# Reading a nanobody interface on a DUF503 protein

A glutamate projects from a helix of the target, a DUF503 domain-containing protein from Bacteria division WOR-3. Nearby lie a leucine on the same helix and a strand whose backbone is open to pairing.

Target sequence: MSVGLLLLDCFVNQSRSLKDKRRIIKSMTERLRRNFNIAICEVEYQNQWQRARLAIVLVNTRWSMAQRTISRILGFFERDRRIELLNAETQKLY

Starting nanobody: EVQLVESGGGLVQPGGSLRLSCAASGFPPGDKYVIGWVRRAPGKGEELVARLHESTGDTSYADSVKGRFTISADISKNTAYLQMNSLRVEDTAVYYCARRLEVTSGDVIFRAYWGQGTLVTVSS

Folding the sequences together gives this model.
């Protein structure tokens, strides 16, 4: 069993308000939950309308399977024109 | 050691043009990068105005600059550019070049590297 943490720093590129940012982030996090077995939340920059730090936790049977899921999650972010990644860090927790 | 050096900022009248450059050194050869231009205006947060994926050539722009700004890169010279046309007073900001590794696997640790920033002032 492996547990992974993925930390992402993002710009929300077309946000014009905190309300816009929260709508975009909520849309993205809901899509991720539907497609992947994860827990996700915004952990920093809640009061900035163009920045977000997201934490994603996942479990899988092996680390190689967790890494595969992480790769697919990052692909989702790379394809979303509303969100731009600035930093990503993967940590194996267990 | 990796380094990003920005140039091309300055004072310009509304409607004018500027071209920003971002020269990269010390990055491993053979990797592909995502290049971005981020600006910070007085009293506002940071805004990503343009992004380029080296692997595909795909670009994206903030609505505020779409049709006026163009991001490009000369991969052989490790240099990215931001062509800024039809400049407005609202474009006044410090502009930062950002560069990060393009994601290709789930075993990832990267940080965006940032230049020193270059000031663009559009005055009328």
């Amino acid at each position: 069993m492996s547990v992974g943490l993925l930390l992402l720093d993002c710009f929300v590129n077309q946000s014009r308000s905190l309300k816009d940012k929260r709508r975009i982030i909520k849309s993205m996090t809901e899509r991720l939950r539907r497609n992947f077995n994860i827990a996700i939340c915004e952990v920093e920059y809640q009061n900035q309308w163009q920045r977000a730090r997201l934490a994603i936790v996942l479990v899988n049977t092996r680390w190689s399977m967790a890494q595969r899921t992480i790769s697919r999650i990052l692909g989702f972010f790379e394809r979303d024109r509303r969100i731009e990644l600035l930093n990503a860090e993967t940590q194996k927790l267990y | 050691e990796v380094q990003l050096v920005e140039s091309g900022g300055g004072l310009v009248q509304p409607g004018g043009s500027l071209r920003l450059s971002c020269a990269a050194s010390g990055f491993p050869p053979g990797d592909k990068y995502v290049i971005g231009w981020v600006r910070r205006a007085p009293g506002k947060g940071e805004e990503l105005v343009a992004r380029l994926h080296e692997s595909t050539g795909d670009t994206s722009y903030a609505d505020s600059v779409k049709g006026r700004f163009t991001i490009s890169a000369d991969i052989s010279k490790n240099t990215a550019y931001l062509q800024m046309n039809s400049l407005r007073v609202e474009d006044t900001a410090v502009y930062y070049c950002a560069r990060r590794l393009e994601v290709t696997s789930g075993d990832v640790i990267f940080r965006a590297y940032w230049g020193q920033g270059t000031l663009v002032t559009v005055s009328s």

Numbering is sequential along each chain and follows no antibody scheme. All structures and effects on binding described here are computed, not measured.

The glutamate is Glu78, and at the start it forms a salt bridge with binder Arg100 in CDR3. Further along, that loop follows the target strand from Thr90 to Leu86, while framework residues cover target Phe11. Each trial makes one change to the incumbent, the best design so far.

## Trial 1: H53R

H53R, in CDR2, scores above the starting design and is carried forward. His53 only grazes target Glu78, whereas the longer, positively charged arginine forms a salt bridge with it, the likely source of the gain. Binder Asp58 also picks up a salt bridge to target Arg81.

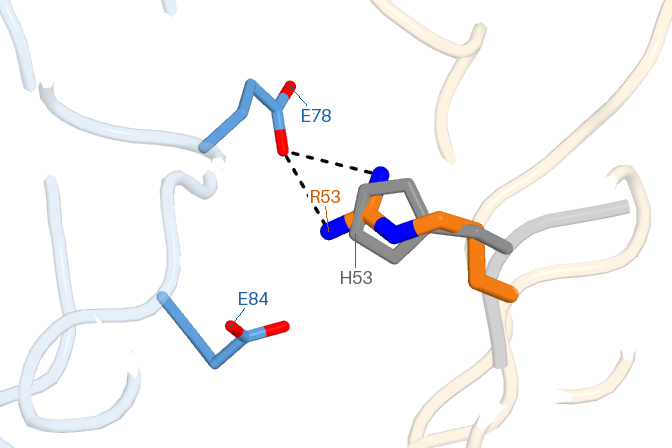
H53R beside target Glu78 and Glu84, with the old side chain in gray, the new one in orange and target residues in blue. The close-ups each come from a single predicted structure, whose polar contacts are dashed; only those that persist from model to model count as bonds in the text.

## Trial 2: D58N

With D58N, also in CDR2, the design scores level with the incumbent, so Asp58 stays. Asparagine keeps the shape of aspartate but drops its charge, and the salt bridge to target Arg81 disappears. That bridge apparently contributes little.

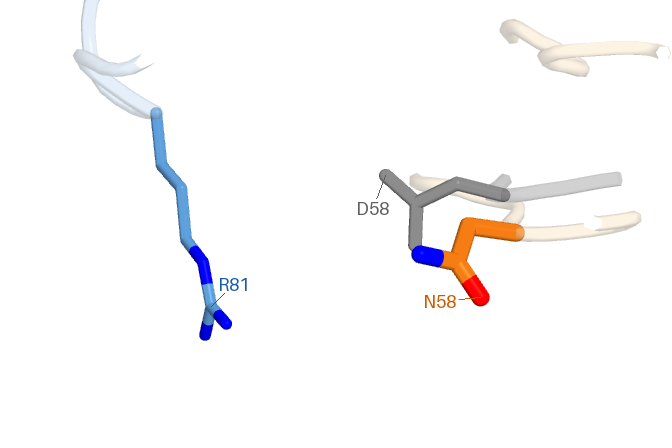
D58N shown with target Arg81.

## Trial 3: D58I

The calculation disfavors D58I. Isoleucine gives up the bridge to target Arg81, but so does asparagine, at no cost. The penalty may instead come from putting a branched hydrocarbon at a polar loop position, or from the accompanying loss of a hydrogen bond between the backbone of binder Leu48 and target Gln50.

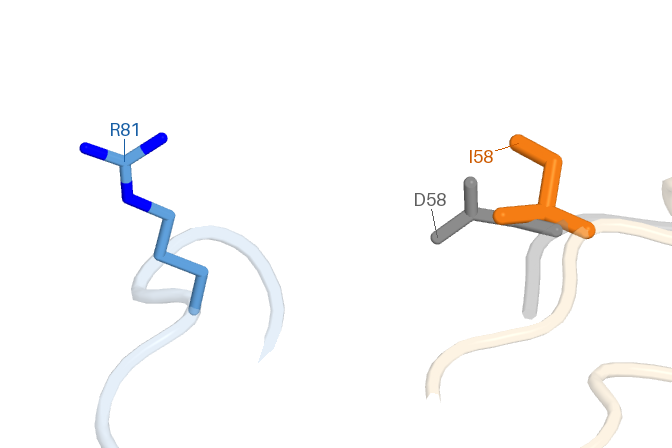
D58I shown with target Arg81.

## Trial 4: F110N

F110N, in CDR3, scores below the incumbent. Phe110 lies against the target strand from Leu85 to Ala88. Asparagine preserves the backbone pairing with Ala88 but loses the packing, which suggests that this surface needs nonpolar cover that an amide cannot supply.

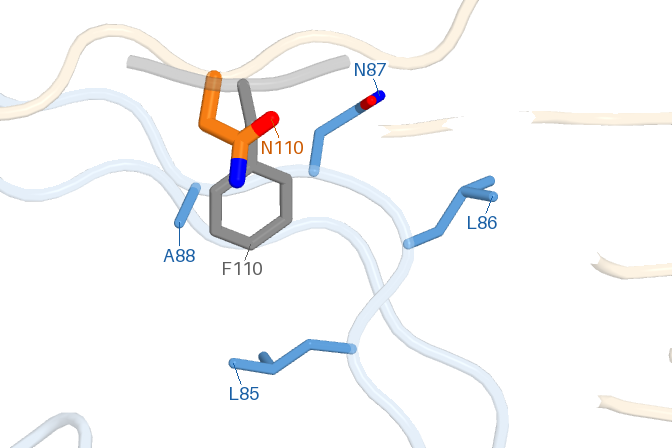
F110N against target Leu85, Leu86, Asn87 and Ala88.

## Trial 5: R100T

R100T, near the start of CDR3, scores far below the incumbent. Arg100 bridges to target Glu78, rests against Leu85 and donates a hydrogen bond to its backbone, linking helix and strand. Threonine is probably too short for this job, and it lacks the charge. Its own contacts are unknown, because the variant cannot be placed reliably.

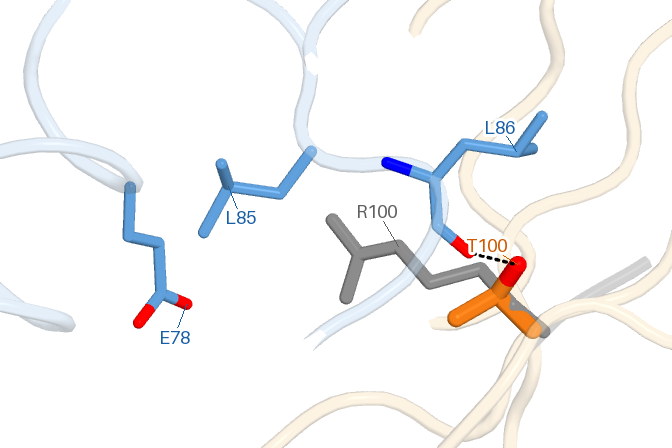
R100T with target Glu78, Leu85 and Leu86.

## Trial 6: I109S

The calculation favors I109S, and this CDR3 change joins H53R in the incumbent. Ile109 presses a hydrocarbon against charged target Glu89, whereas serine hydrogen-bonds to the backbone of Thr90. Nearby, the backbone of binder Val103 gains a hydrogen bond to target Glu78. Either the new bonds or the removal of a poorly matched side chain could explain the result.

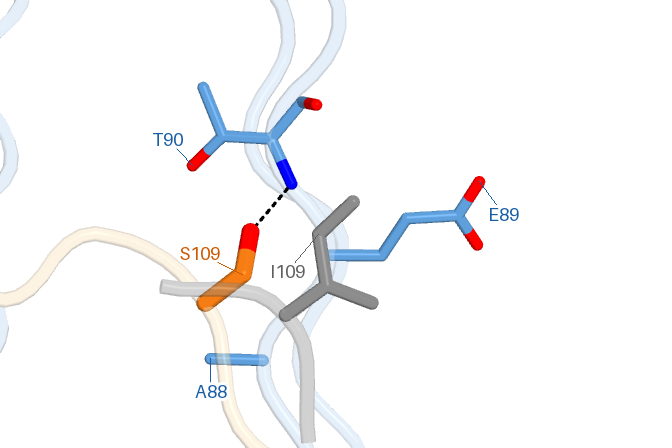
I109S alongside target Ala88, Glu89 and Thr90.

## Trial 7: V103Q

V103Q, in CDR3, makes no clear difference and is set aside. Like valine, glutamine lies against target Leu74 and Glu78. It adds a hydrogen bond to the backbone of target Ser71, while the one from its own backbone to Glu78 goes, plausibly an even trade.

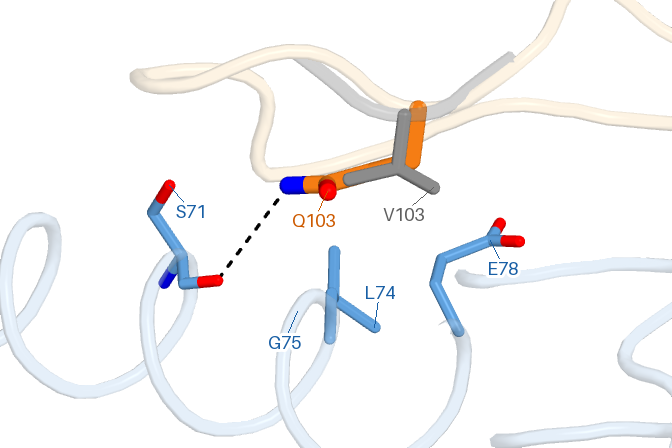
V103Q facing target Ser71, Leu74, Gly75 and Glu78.

## Trial 8: S109G

S109G is neither favored nor disfavored, and serine remains. Glycine has no side chain to bond with target Thr90 and only brushes Leu74 and Ala88. The advantage of I109S therefore probably owes more to removing isoleucine than to adding a hydroxyl.

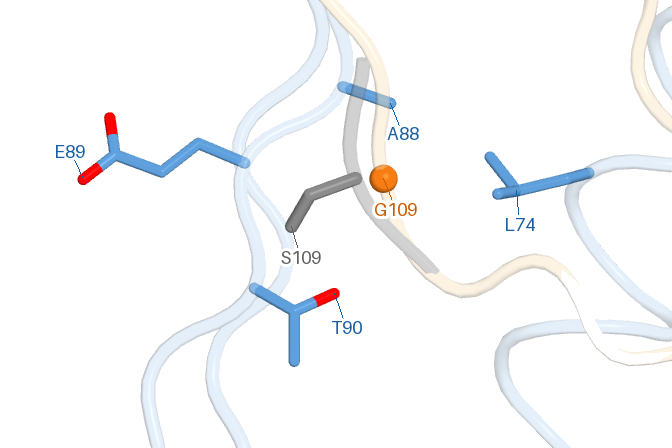
S109G near target Leu74, Ala88, Glu89 and Thr90.

## Trial 9: S105T

In the middle of CDR3, S105T scores about the same as the incumbent and is not kept. Serine and threonine both sit at the fringe of target Ser71, so the added methyl group seems to have little to engage.

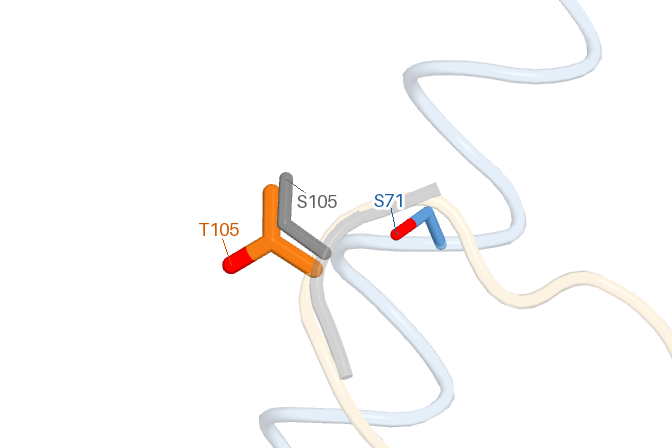
S105T near target Ser71.

## Trial 10: R111Y

The calculation is indifferent to R111Y, so Arg111 stays in CDR3. Arginine skims target Leu86 and Asn87, while tyrosine lies against Asn87 and Glu89 and hydrogen-bonds to the latter. Losses elsewhere may offset this: binder Val103 lets go of target Glu78, and binder Ser60 loses a hydrogen bond to target Asn13.

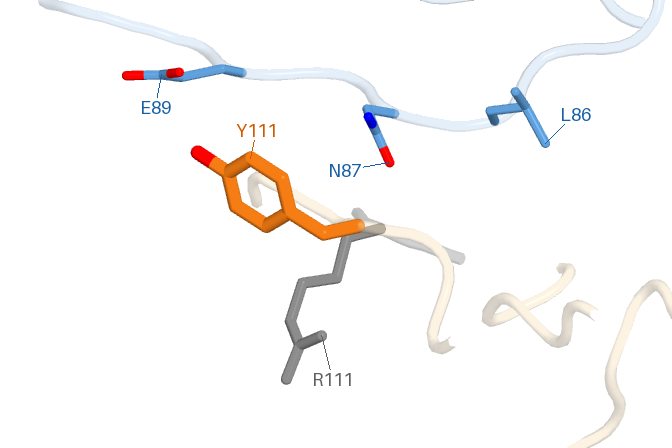
R111Y beside target Leu86, Asn87 and Glu89.

## Trial 11: V108N

V108N, in CDR3, roughly ties with the incumbent, which stands. Valine nestles against target Gln67, Ile70 and Thr90. Asparagine still meets Ile70 and adds hydrogen bonds to Ser71 and the backbone of Gln67, but binder Gly106 loses its bond to Ser71. An amide must shed water to make such bonds, which may limit their net value.

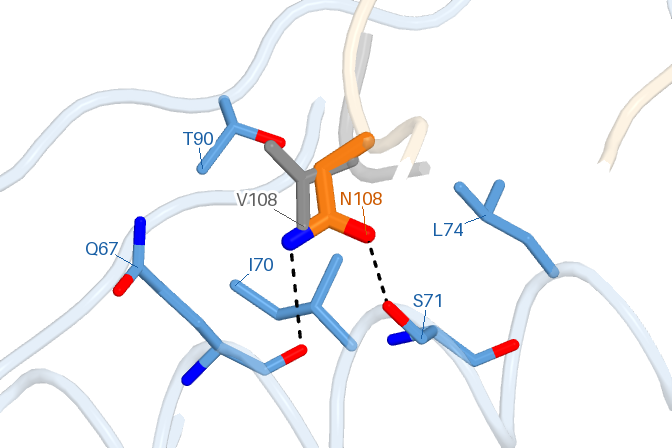
V108N among target Gln67, Ile70, Ser71, Leu74 and Thr90.

## Trial 12: V103M

V103M scores neither above nor below the incumbent, and valine is retained. Methionine covers the same target residues, Leu74 and Glu78, without the backbone hydrogen bond to Glu78. Since glutamine does too, covering this stretch of helix may matter more than which side chain does it.

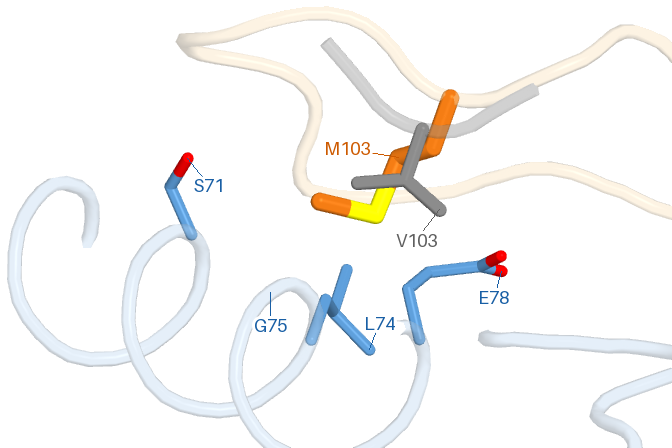
V103M facing target Ser71, Leu74, Gly75 and Glu78.

## Trial 13: R53Y

Back in CDR2, R53Y is disfavored by the calculation. Tyrosine reaches target Glu78 but replaces the salt bridge with simple packing. Binder Asp58 and Ser60 also lose polar contacts, although Arg100 gains a bridge to target Glu84. With both histidine and tyrosine below arginine, a positive charge near Glu78 is the likely preference.

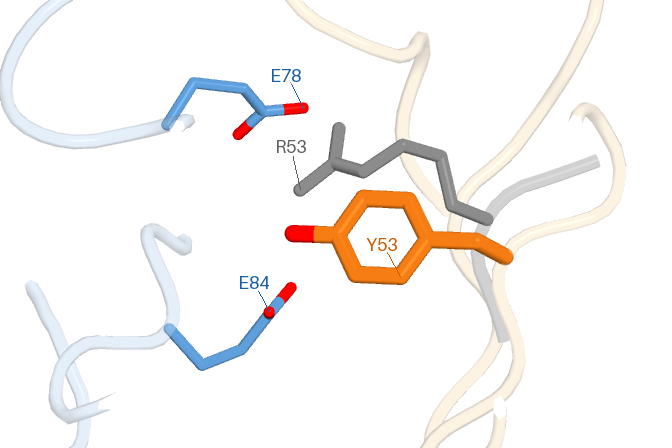
R53Y beside target Glu78 and Glu84.

## Trial 14: F110V

F110V scores above the incumbent and is carried forward with H53R and I109S. Valine gives up the ring's contacts with target Leu74 and Leu86, but still sits against Leu85, Asn87 and Ala88 and keeps the backbone pairing. Meanwhile binder Arg53 settles against target Glu78, and Arg100 against Leu86. A compact nonpolar side chain may let its neighbors fit more closely while preserving packing that asparagine loses.

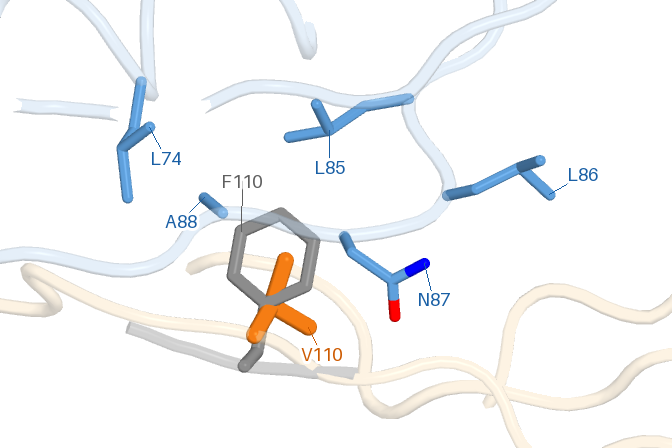
F110V with target Leu74 and Leu85 through Ala88.

## Trial 15: S105P

S105P leaves the ranking unchanged and is not adopted. Proline, like serine, has only glancing contact with target Ser71. Its ring restricts the backbone, a constraint that this part of CDR3 appears to tolerate without benefiting.

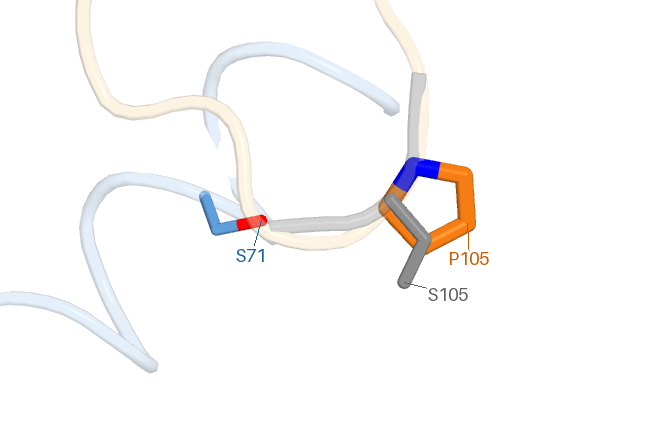
S105P near target Ser71.

## Trial 16: D107T

The calculation shows no preference for D107T, so CDR3 keeps Asp107. Both residues hydrogen-bond to target Ser71 through their backbone, which probably explains why the side chain's charge is dispensable.

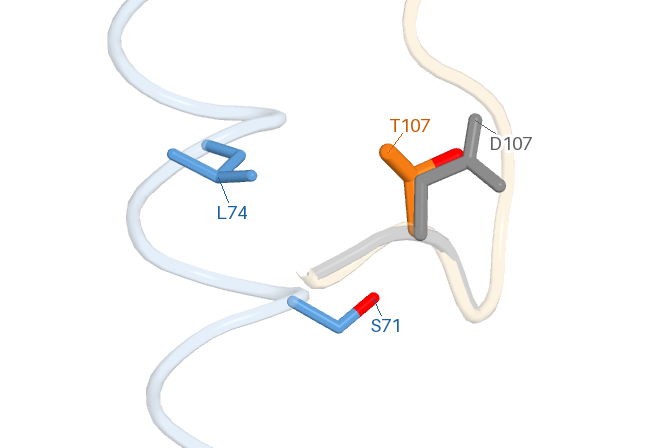
D107T near target Ser71 and Leu74.

## Trial 17: S109T

S109T scores on a par with the incumbent and is set aside. In this incumbent, Ser109 makes only marginal contact with the target, and threonine likewise just brushes Leu74 and Ala88. Threonine branches as isoleucine does, so branching alone seems unlikely to explain isoleucine's lower rank.

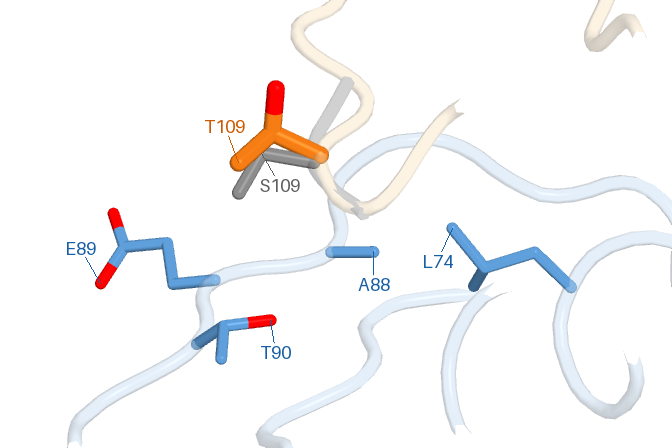
S109T near target Leu74, Ala88, Glu89 and Thr90.

## Trial 18: S109N

With S109N the outcome is about even, and serine stays. Asparagine restores a hydrogen bond to the backbone of target Thr90, to no evident advantage. Serine, glycine, threonine and asparagine all serve here, consistent with a position that mainly needs to avoid hydrophobic bulk.

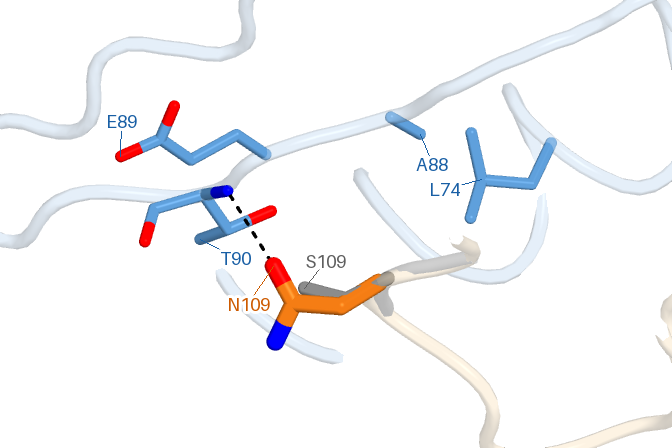
S109N near target Leu74, Ala88, Glu89 and Thr90.

## Trial 19: V108M

V108M scores much like the incumbent and is not retained. Methionine reproduces valine's packing against target Gln67 and Ile70 and its backbone hydrogen bond to Thr90. The extra length finds no new steady partner.

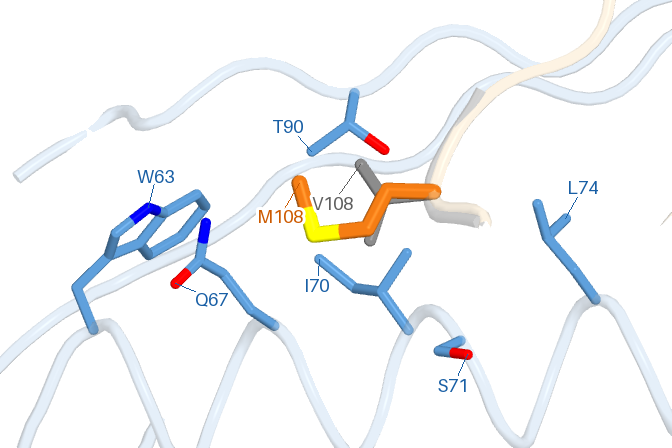
V108M among target Trp63, Gln67, Ile70, Ser71, Leu74 and Thr90.

## The design with H53R, I109S and F110V

The best design in the series is the incumbent from trial 14. It scores far above the start, and its interface is predicted with confidence.

Final nanobody: EVQLVESGGGLVQPGGSLRLSCAASGFPPGDKYVIGWVRRAPGKGEELVARLRESTGDTSYADSVKGRFTISADISKNTAYLQMNSLRVEDTAVYYCARRLEVTSGDVSVRAYWGQGTLVTVSS

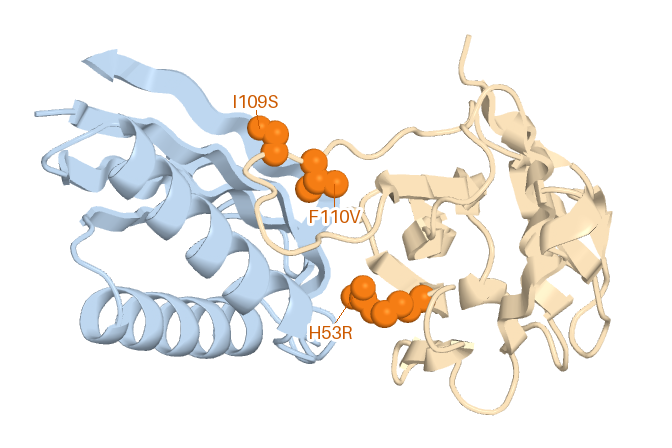
The whole complex, with the target in pale blue, the binder in pale orange and the side chains from H53R, I109S and F110V as orange spheres.

## What this target wants from a binder

The predictions favor long, positive side chains facing the target's glutamates. Binder Arg53 pairs with Glu78, binder Arg51 with Glu84, and Arg100 with both. Along the target strand, they favor backbone pairing from binder positions 110 and 112 to Ala88 and Leu86, with a compact nonpolar side chain at 110 and a small or polar residue at 109.

The framework supplies further modelled contacts that no trial tests. Binder Val38, Glu46 and Leu48 surround target Phe11, and binder Trp114 rests on target Leu86. Binder Glu46 and Asp63 form salt bridges with target Arg51 and Arg16, respectively.

Binder positions 103, 105, 107, 108 and 111 accept the alternatives tried, and new hydrogen bonds there bring no clear predicted gain. The calculation argues against isoleucine at 58 or 109, asparagine at 110, and histidine or tyrosine at 53. Its heaviest penalty falls on exchanging Arg100 for the short, neutral threonine.